Fitting an antibody to a Herbaspirillum HPt domain

How can one antibody cover a greasy patch and also suit the acids beside it? This site on an HPt domain-containing protein from Herbaspirillum sets helical methionines, leucines and alanines next to glutamates and an aspartate-bearing loop. All structures and binding effects here are inferred by computation, not observed in experiments.

Target sequence: MNDNQYQHINPEPLLEAMGGDAAACRHMFGTFAQSAPATFGRLEDAIKADDAQQVKREAHSLKSMTALVGAGPLTDMLKAIEQQSRAEPPQSAQPQLPELKKLFAAVAGEVRHYVEQVGVPH

Starting antibody Fv: VH: QVQLVQSGAEVKKPGASVKVSCKASGYDFNLYFINWMRQAPGQGLEWMGWILPLYEFTKYADKFQGRVTFTLDTSISTAYMELSRLRSDDTAVYYCARLIGFVPGENYWGQGTLVTVSS VL: DVVMTQSPLSLPVTLGQPASISCRSSQSLVDSKGNIFLHWYLQKPGQSPQLLIYKGSNRASGVPDRFSGSGSGTDFTLKISRVEAEDVGVYYCMQNKLSPLTFGQGTKLEIK

The two are predicted to dock like this:
């Protein structure tokens, strides 16, 4: 039975990959909390500008971060956006931006909650 | 498709260092931990630690803390393990691997690198 | 550290006969959700270890159904229903519930 209290993240795969190192897992989620918002901001700006090269770079980077916190639907959306930026001609991700923002905010909120619940090493 | 290809065998004297490479292909290098293990002749497997390429985040088993360093060259999708102040009991085959984690049934090991430490 | 104890350490087997390998851990490898963090590897002569069974009972891709894993808590078993020549090698259990990752000592399976 899975008692995962989160709807948008899943810490279990990372904890397993880290061989059960809960402190390392929590530190990685903390790293997401510190880094991902800036990456998301750059992605949002690139999407608004239809800058396909920048969308590709930022979507790829953010996708790596969201995969590690177990944010499956957000990761899938970022994969799709990355693929759209590679198309010829590139396809704009502006139609996806409202849902992308909503989903990122939900993920970021749960990450912050996870970090606060598990506690912070010194 | 996923492959981990390691550097060749090494012979070292006690007190030296060795650096073993592990070139990854067929997957997104940043997303997956590279674990390092070793196996002394006729002995079992011993975990040395892991590195996550995304953040260059490392964990070293306590036994090796202070003697082992994991590094990366992400431009060529390659991980490195350096073991310093070698002793004769460091003679072993060293492996890099992607172990159980994000992908159920994950099973990707390098071919192993024999490091022989002798006078 | 979680100590993983395998028995037997040496397992001579007649072709076509069953084989059974035990792995005991010093701590439970099952979490409160029922997830099992015990895995089996086979290292054939001259090869790297290869995953055989993951999460207690799941066969890895390409592993014949004559291999099965069972157990829970601290006691786990790998069974081979009919040993074939290609099954020769050293079998290891490994746990990834508690850092550091630890392996059993190995069970060397040989055809007698």
């Amino acid at each position: 039975m899975n008692d995962n209290q989160y709807q948008h993240i899943n810490p279990e795969p990372l904890l397993e990959a880290m061989g059960g190192d809960a402190a390392a897992c929590r530190h990685m989620f903390g790293t997401f909390a510190q880094s991902a918002p800036a990456t998301f901001g750059r992605l949002e700006d690139a999407i608004k500008a239809d800058d396909a090269q920048q969308v590709k770079r930022e979507a790829h980077s953010l996708k790596s971060m969201t995969a590690l916190v177990g944010a499956g639907p957000l990761t899938d959306m970022l994969k799709a956006i990355e693929q759209q930026s590679r198309a010829e001609p590139p396809q704009s991700a502006q139609p996806q931006l409202p849902e992308l923002k909503k989903l990122f905010a939900a993920v970021a909120g749960e990450v912050r909650h996870y970090v606060e619940q598990v506690g912070v090493p010194h | 498709q996923v492959q981990l290809v390691q550097s060749g065998a090494e012979v070292k004297k006690p007190g030296a260092s060795v650096k073993v490479s592990c070139k990854a292909s067929g997957y997104d290098f940043n997303l997956y931990f590279i674990n390092w293990m070793r196996q002394a002749p006729g002995q079992g497997l011993e975990w040395m630690g892991w590195i996550l390429p995304l953040y260059e985040f490392t964990k070293y088993a306590d036994k090796f803390q202070g003697r082992v360093t994991f590094t990366l060259d992400t431009s060529i999708s390659t991980a490195y393990m350096e073991l310093s102040r070698l002793r004769s009991d460091d003679t072993a085959v060293y492996y890099c691997a992607r172990l159980i984690g994000f992908v159920p049934g994950e099973n990707y090991w390098g071919q192993g690198t024999l490091v022989t430490v002798s006078s | 550290d979680v100590v993983m104890t395998q028995s037997p350490l040496s397992l001579p087997v007649t072709l076509g006969q069953p084989a059974s390998i035990s792995c005991r851990s010093s701590q439970s490898l099952v979490d409160s959700k029922g997830n099992i963090f015990l895995h089996w590897y086979l290292q054939k002569p001259g090869q790297s270890p290869q995953l055989l069974i993951y999460k207690g009972s799941n066969r890895a891709s390409g592993v014949p159904d004559r291999f099965s894993g069972s157990g829970s808590g601290t006691d786990f078993t790998l069974k081979i229903s009919r040993v074939e020549a290609e099954d020769v090698g050293v079998y290891y259990c490994m746990q990834n519930k508690l850092s550091p990752l630890t392996f059993g000592q190995g069970t060397k399976l040989e055809i007698k």

Numbering runs sequentially along each chain and follows no antibody scheme. Binder residues are marked heavy or light; all others belong to the target. Each variant is built on and compared with the working design, the best one so far.

Do heavy F33→Y, heavy G101→R and light F37→R gain affinity? Heavy F33 rests against L14, A17 and M18, heavy G101 grazes P13 and A17, and light F37 meets E16. No, predicted affinity falls sharply. The variant has no reliable modelled placement, so contacts cannot explain the loss.

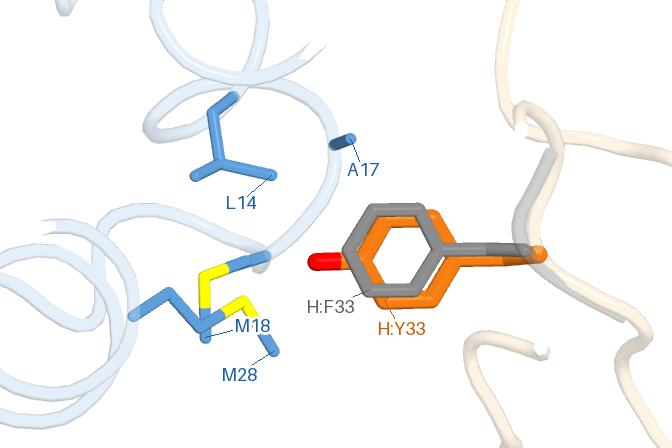
Heavy F33→Y near L14, A17, M18 and M28, with the old side chain gray, the new one orange and target residues blue. Throughout, dashed lines are the polar contacts of just the one model drawn; the description keeps to bonds found in a majority of the models.

Is a variant with heavy D28→Y, heavy L31→N and light S99→K tighter or looser? Heavy D28 skims H60, K63 and S64, heavy L31 touches S64, and light S99 meets D21 and bonds backbone to backbone with G19. Much looser, by prediction. The tyrosine hydrogen-bonds to K63, the asparagine to S64 and the lysine to the M18 backbone. That lysine also pairs with D21, while heavy K59 loses its salt bridge there and light N96 its bond to the E16 backbone. The new interactions may displace better ones.

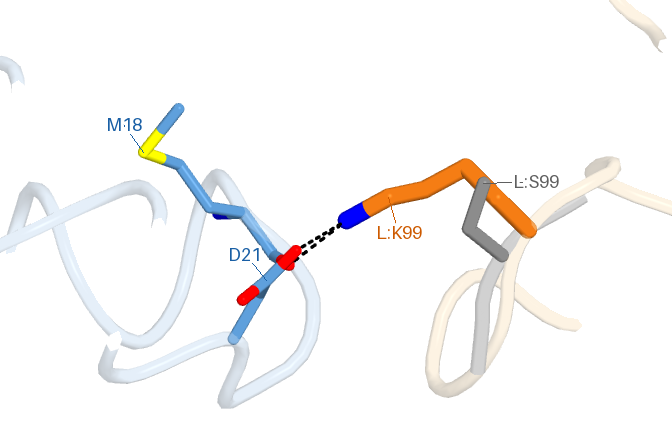
Light S99→K near M18 and D21, with the old binder laid onto the new pose.

Is binding worse with heavy D28→T, heavy L31→F and light F37→G? The original residues respectively brush H60, K63 and S64, lean on S64, and cover E16. Yes, it is computed to be worse. The new phenylalanine still meets S64, but threonine and glycine make no lasting contact, and heavy L54 leaves M65. Lost packing is a plausible cause.

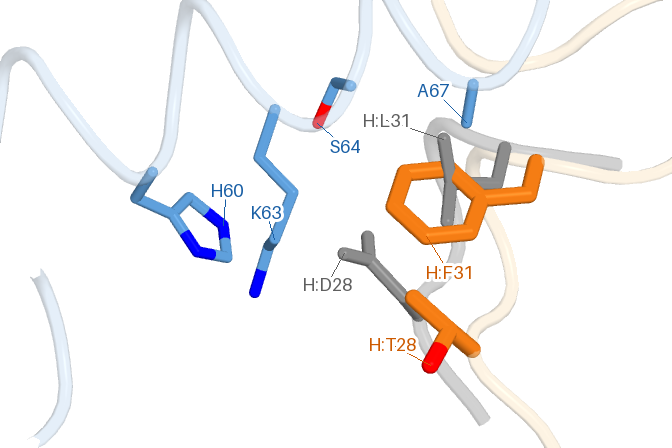
Heavy L31→F and heavy D28→T near H60, K63, S64 and A67.

Would heavy F33→A, heavy G101→T and light K33→N be worth keeping? Heavy F33 covers L14, A17 and M18, heavy G101 skims P13 and A17, and light K33 touches D3 and forms a salt bridge with E12. No, expected binding declines steeply. No dependable pose emerges, so blaming the lost hydrophobic bulk is only a guess.

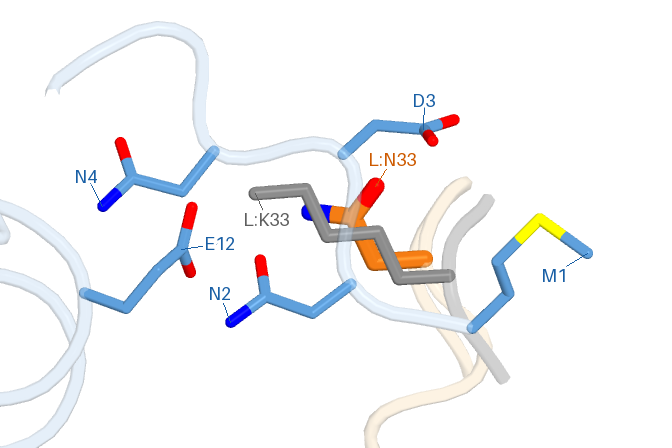
Light K33→N near D3 and E12, with the variant laid onto the earlier design's pose.

How do light K33→H and light F37→N alter the interaction? The lysine meets D3 and pairs with E12, while the phenylalanine lies against E16. The modelled interaction is greatly diminished. Histidine touches E12 without a salt bridge, and asparagine has no stable partner, suggesting a looser hold on the acidic edge.

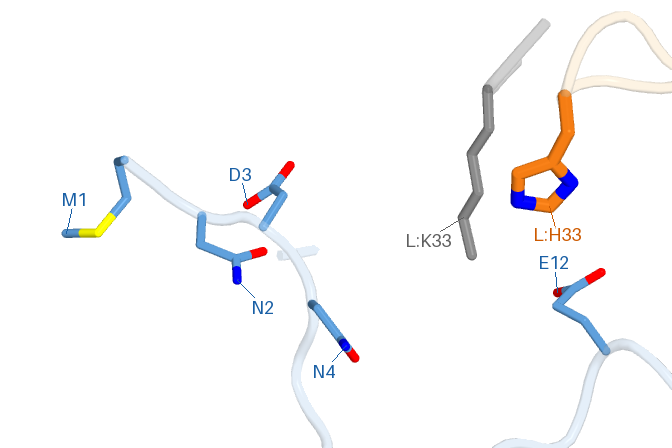
Light K33→H near D3 and E12.

Are heavy L52→M and light F37→L predicted to strengthen or weaken binding? Heavy L52 sits against M28 and L68, and light F37 against E16. They are predicted to strengthen it, and both enter the working design. Each replacement keeps the same partners, so the contacts offer no clear explanation. Flexible methionine or smaller leucine may simply fit more comfortably.

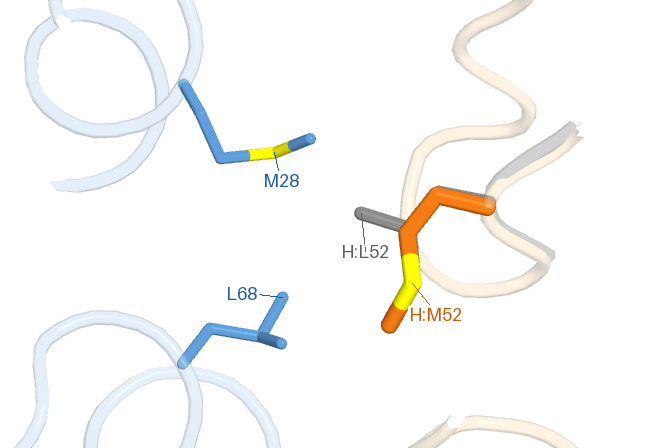
Heavy L52→M near M28 and L68.

Do heavy Y55→F, light G34→M and light N35→E raise affinity? Heavy Y55 touches M28 and T31, light G34 has no regular partner, and light N35 hydrogen-bonds to E12. No, they reduce predicted affinity. Phenylalanine additionally reaches M65 and L68, but neither light replacement engages the target. Losing a hydrogen bond and adding an acid near glutamates may outweigh the extra packing.

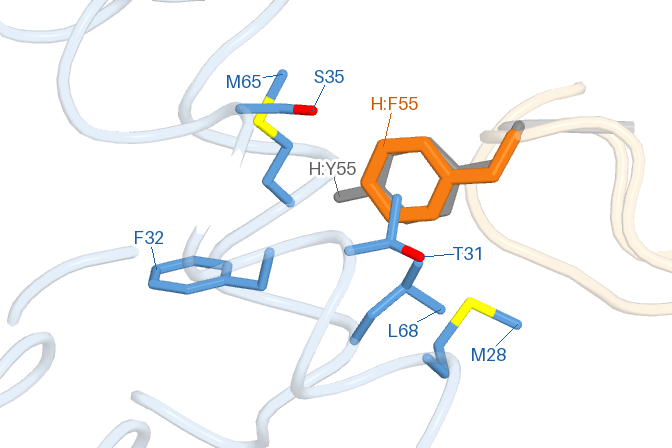
Heavy Y55→F near M28, T31, M65 and L68.

Do heavy F102→G and light L37→F make a tighter or looser binder? Heavy F102 nestles against P13, L14 and L68, and light L37 against E16. Looser, in the model. Neither replacement holds a contact. Glycine probably leaves a hydrophobic surface uncovered, though undoing the earlier light mutation may also contribute.

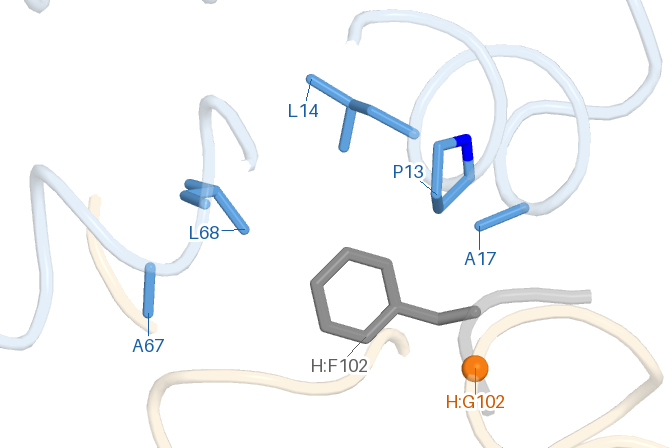
Heavy F102→G near P13, L14 and L68.

Is the variant with heavy F33→L, light D31→N and light L98→Q worse at binding? Heavy F33 touches L14, A17 and M18, light D31 sits near the like charges of E12 and E16, and light L98 shares a backbone hydrogen bond with G19. No, it is predicted to be better, and it becomes the working design. Heavy L33 retains A17 and M18, and light Q98 keeps the backbone bond. Light N31 now hydrogen-bonds to E12 and light N35 to E16, while heavy L31 reaches A67. Better fit and reduced repulsion could both help, but no mutation is tested alone.

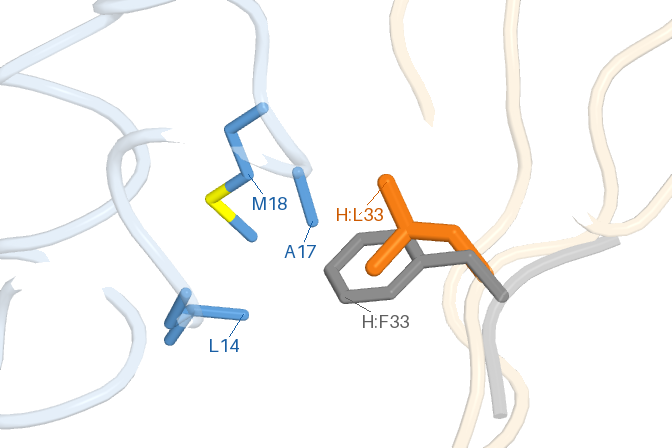
Heavy F33→L near L14, A17 and M18.

Would light K33→Q and light S99→T be worth adopting? The lysine now touches D3 and E12 without a salt bridge, and the serine's backbone bonds to G19. Not especially; computed binding barely changes, and the working design stands. Glutamine meets N2 and E12 and bonds to the D3 backbone. Threonine preserves the G19 bond, so these look like even exchanges.

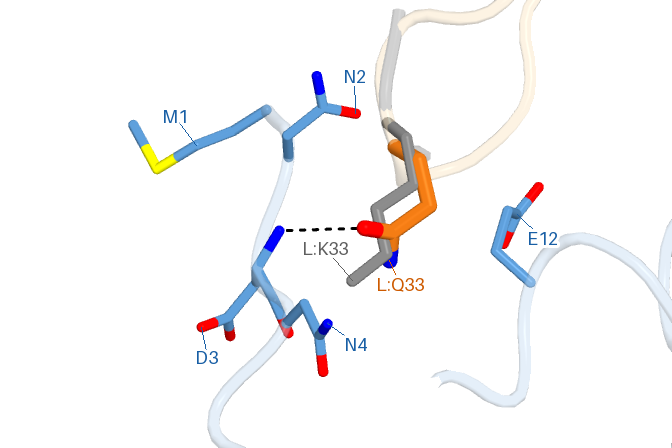
Light K33→Q near N2, D3 and E12.

What do heavy Y55→T and light L37→Y do to the interaction? Heavy Y55 now spans M28, T31 and L68, while light L37 rests on E16. The predicted interaction is greatly diminished. Threonine falls short of L68. The new tyrosine still meets E16, but light N31 and light N35 lose their glutamate hydrogen bonds, perhaps because the bulky ring disturbs their loop.

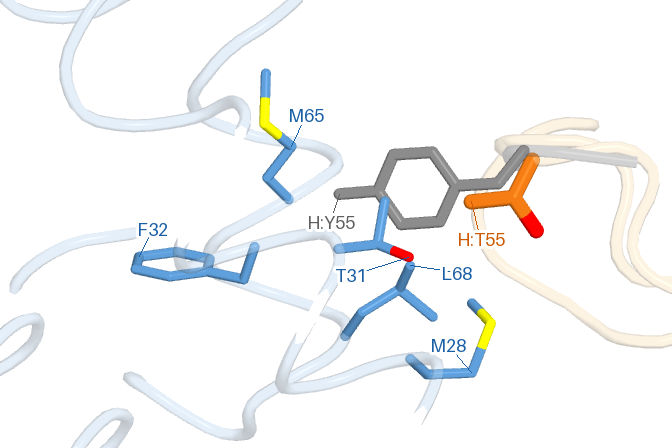
Heavy Y55→T near M28, T31 and L68.

Should light N96→E and light S99→Q strengthen or weaken binding? The original residues hydrogen-bond to the backbones of E16 and G19, respectively. They are predicted to weaken it. Glutamine bonds to the M18 backbone instead, while glutamate only grazes the target. Charged glutamate cannot donate a hydrogen bond as asparagine does, which may explain part of the loss.

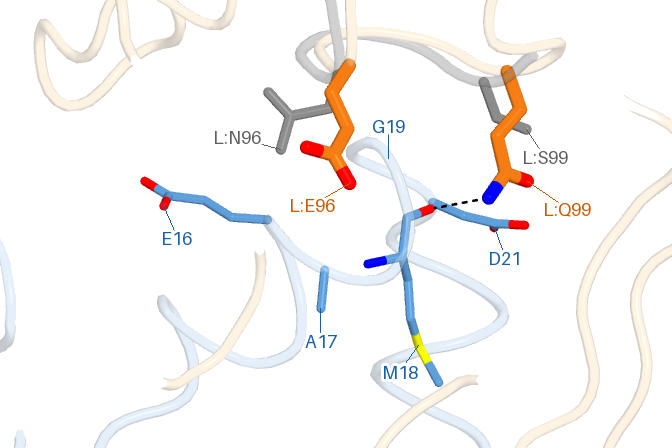
Light N96→E and light S99→Q near E16, M18 and G19.

Do heavy F57→Y, heavy P104→D and light K33→Q improve affinity? Heavy F57 lies on A24, H27 and M28, heavy P104 has no lasting contact, and light K33 touches D3 and E12. No, predicted affinity is essentially unchanged, and none is kept. Tyrosine holds the same partners, glutamine retains E12, and aspartate sits near the like-charged E16. The effects may be small or may cancel.

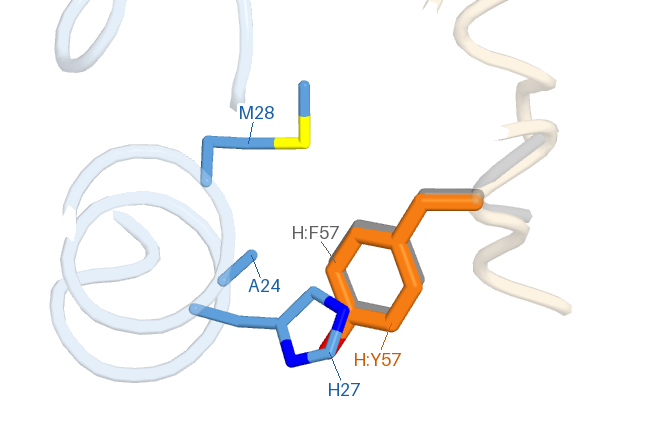
Heavy F57→Y near A24, H27 and M28.

Is binding tighter or looser with heavy F57→Y and heavy I100→T? The phenylalanine covers A24, H27 and M28, while the isoleucine has no consistent target partner. Neither; modelled affinity roughly matches the working design, which stays. The ring keeps its contacts, so its hydroxyl seems tolerated. Elsewhere, S64 trades packing with heavy L31 for a hydrogen bond with heavy D28.

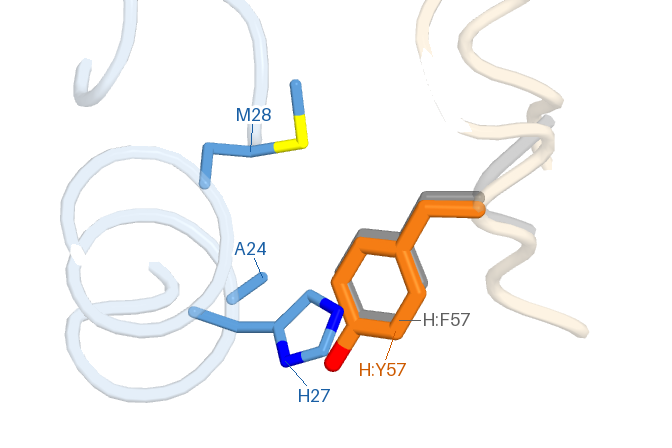
Heavy F57→Y beside target residues A24, H27 and M28.

Do heavy L31→I and light D31's return, through light N31→D, make binding worse? The leucine touches S64 and A67, and the asparagine hydrogen-bonds to E12. No, predicted binding is comparable, and neither is adopted. Isoleucine keeps only S64, aspartate again faces E12 and E16, and light N35 loses its bond. This cautions against crediting the earlier gain to charge removal alone.

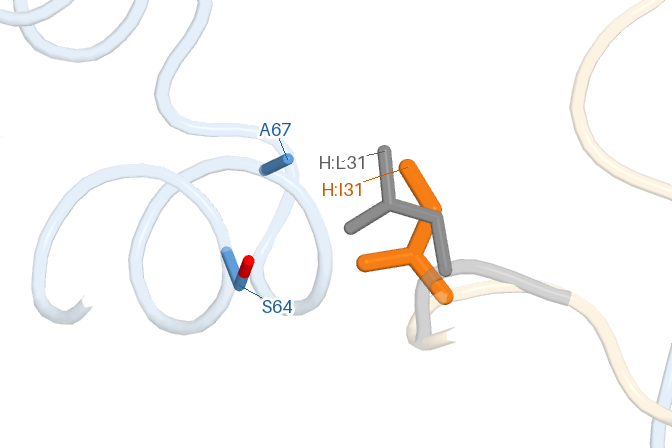
Heavy L31→I near S64 and A67.

Would heavy E56→R and heavy F57→Y be worth keeping? The glutamate has no steady partner, and the phenylalanine meets A24, H27 and M28. Not especially; expected binding hardly moves. Tyrosine preserves the packing and arginine stays unengaged, which may be why reversing the charge matters little. Light N31 loses its E12 bond without evident cost.

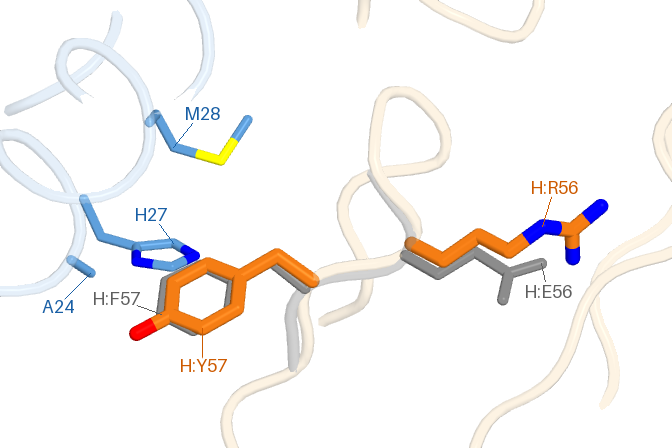
Heavy F57→Y and heavy E56→R near A24, H27 and M28.

Which design is best overall? It carries heavy F33→L, heavy L52→M, light D31→N, light F37→L and light L98→Q. It is predicted to bind far better than the start, and its interface is modelled with confidence.

Final sequence: VH: QVQLVQSGAEVKKPGASVKVSCKASGYDFNLYLINWMRQAPGQGLEWMGWIMPLYEFTKYADKFQGRVTFTLDTSISTAYMELSRLRSDDTAVYYCARLIGFVPGENYWGQGTLVTVSS VL: DVVMTQSPLSLPVTLGQPASISCRSSQSLVNSKGNILLHWYLQKPGQSPQLLIYKGSNRASGVPDRFSGSGSGTDFTLKISRVEAEDVGVYYCMQNKQSPLTFGQGTKLEIK

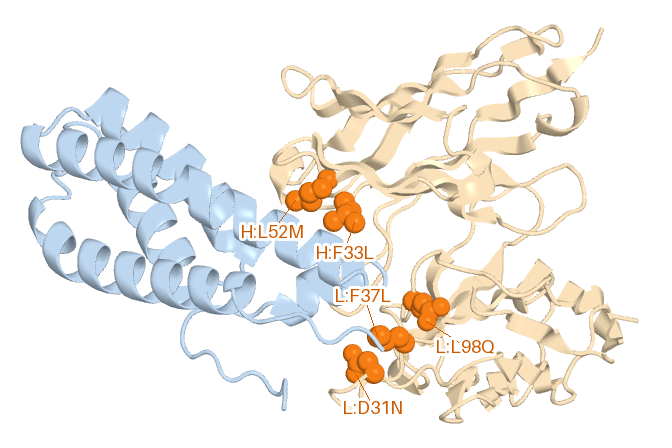
The whole final complex, with the target pale blue, the binder pale orange and side chains that differ from the start as orange spheres.

What does this target want from a binder? The predictions favor hydrophobic cover from the heavy chain: heavy L33 and heavy W50 around M18, heavy M52, heavy L54 and heavy Y55 across the M28 and L68 patch, and heavy F102 over P13, L14 and A17. Either phenylalanine or tyrosine serves at heavy position 57.

At the acidic edge, they favor salt bridges from heavy K59 to D21 and light K55 to E16, with light L37 against E16. Light N35 and light N96 supply neutral hydrogen-bonding amides, while light Q98 and light S99 hold G19 through their backbones. Light position 31 appears to tolerate asparagine or aspartate, and light position 33 lysine or glutamine.

Because mutations come in groups, the warnings are tentative. The predictions disfavor stripping bulk from heavy positions 55 and 102, alanine at heavy position 33, tiny or polar residues at light position 37, acids at light positions 35 and 96, and long side chains at light position 99.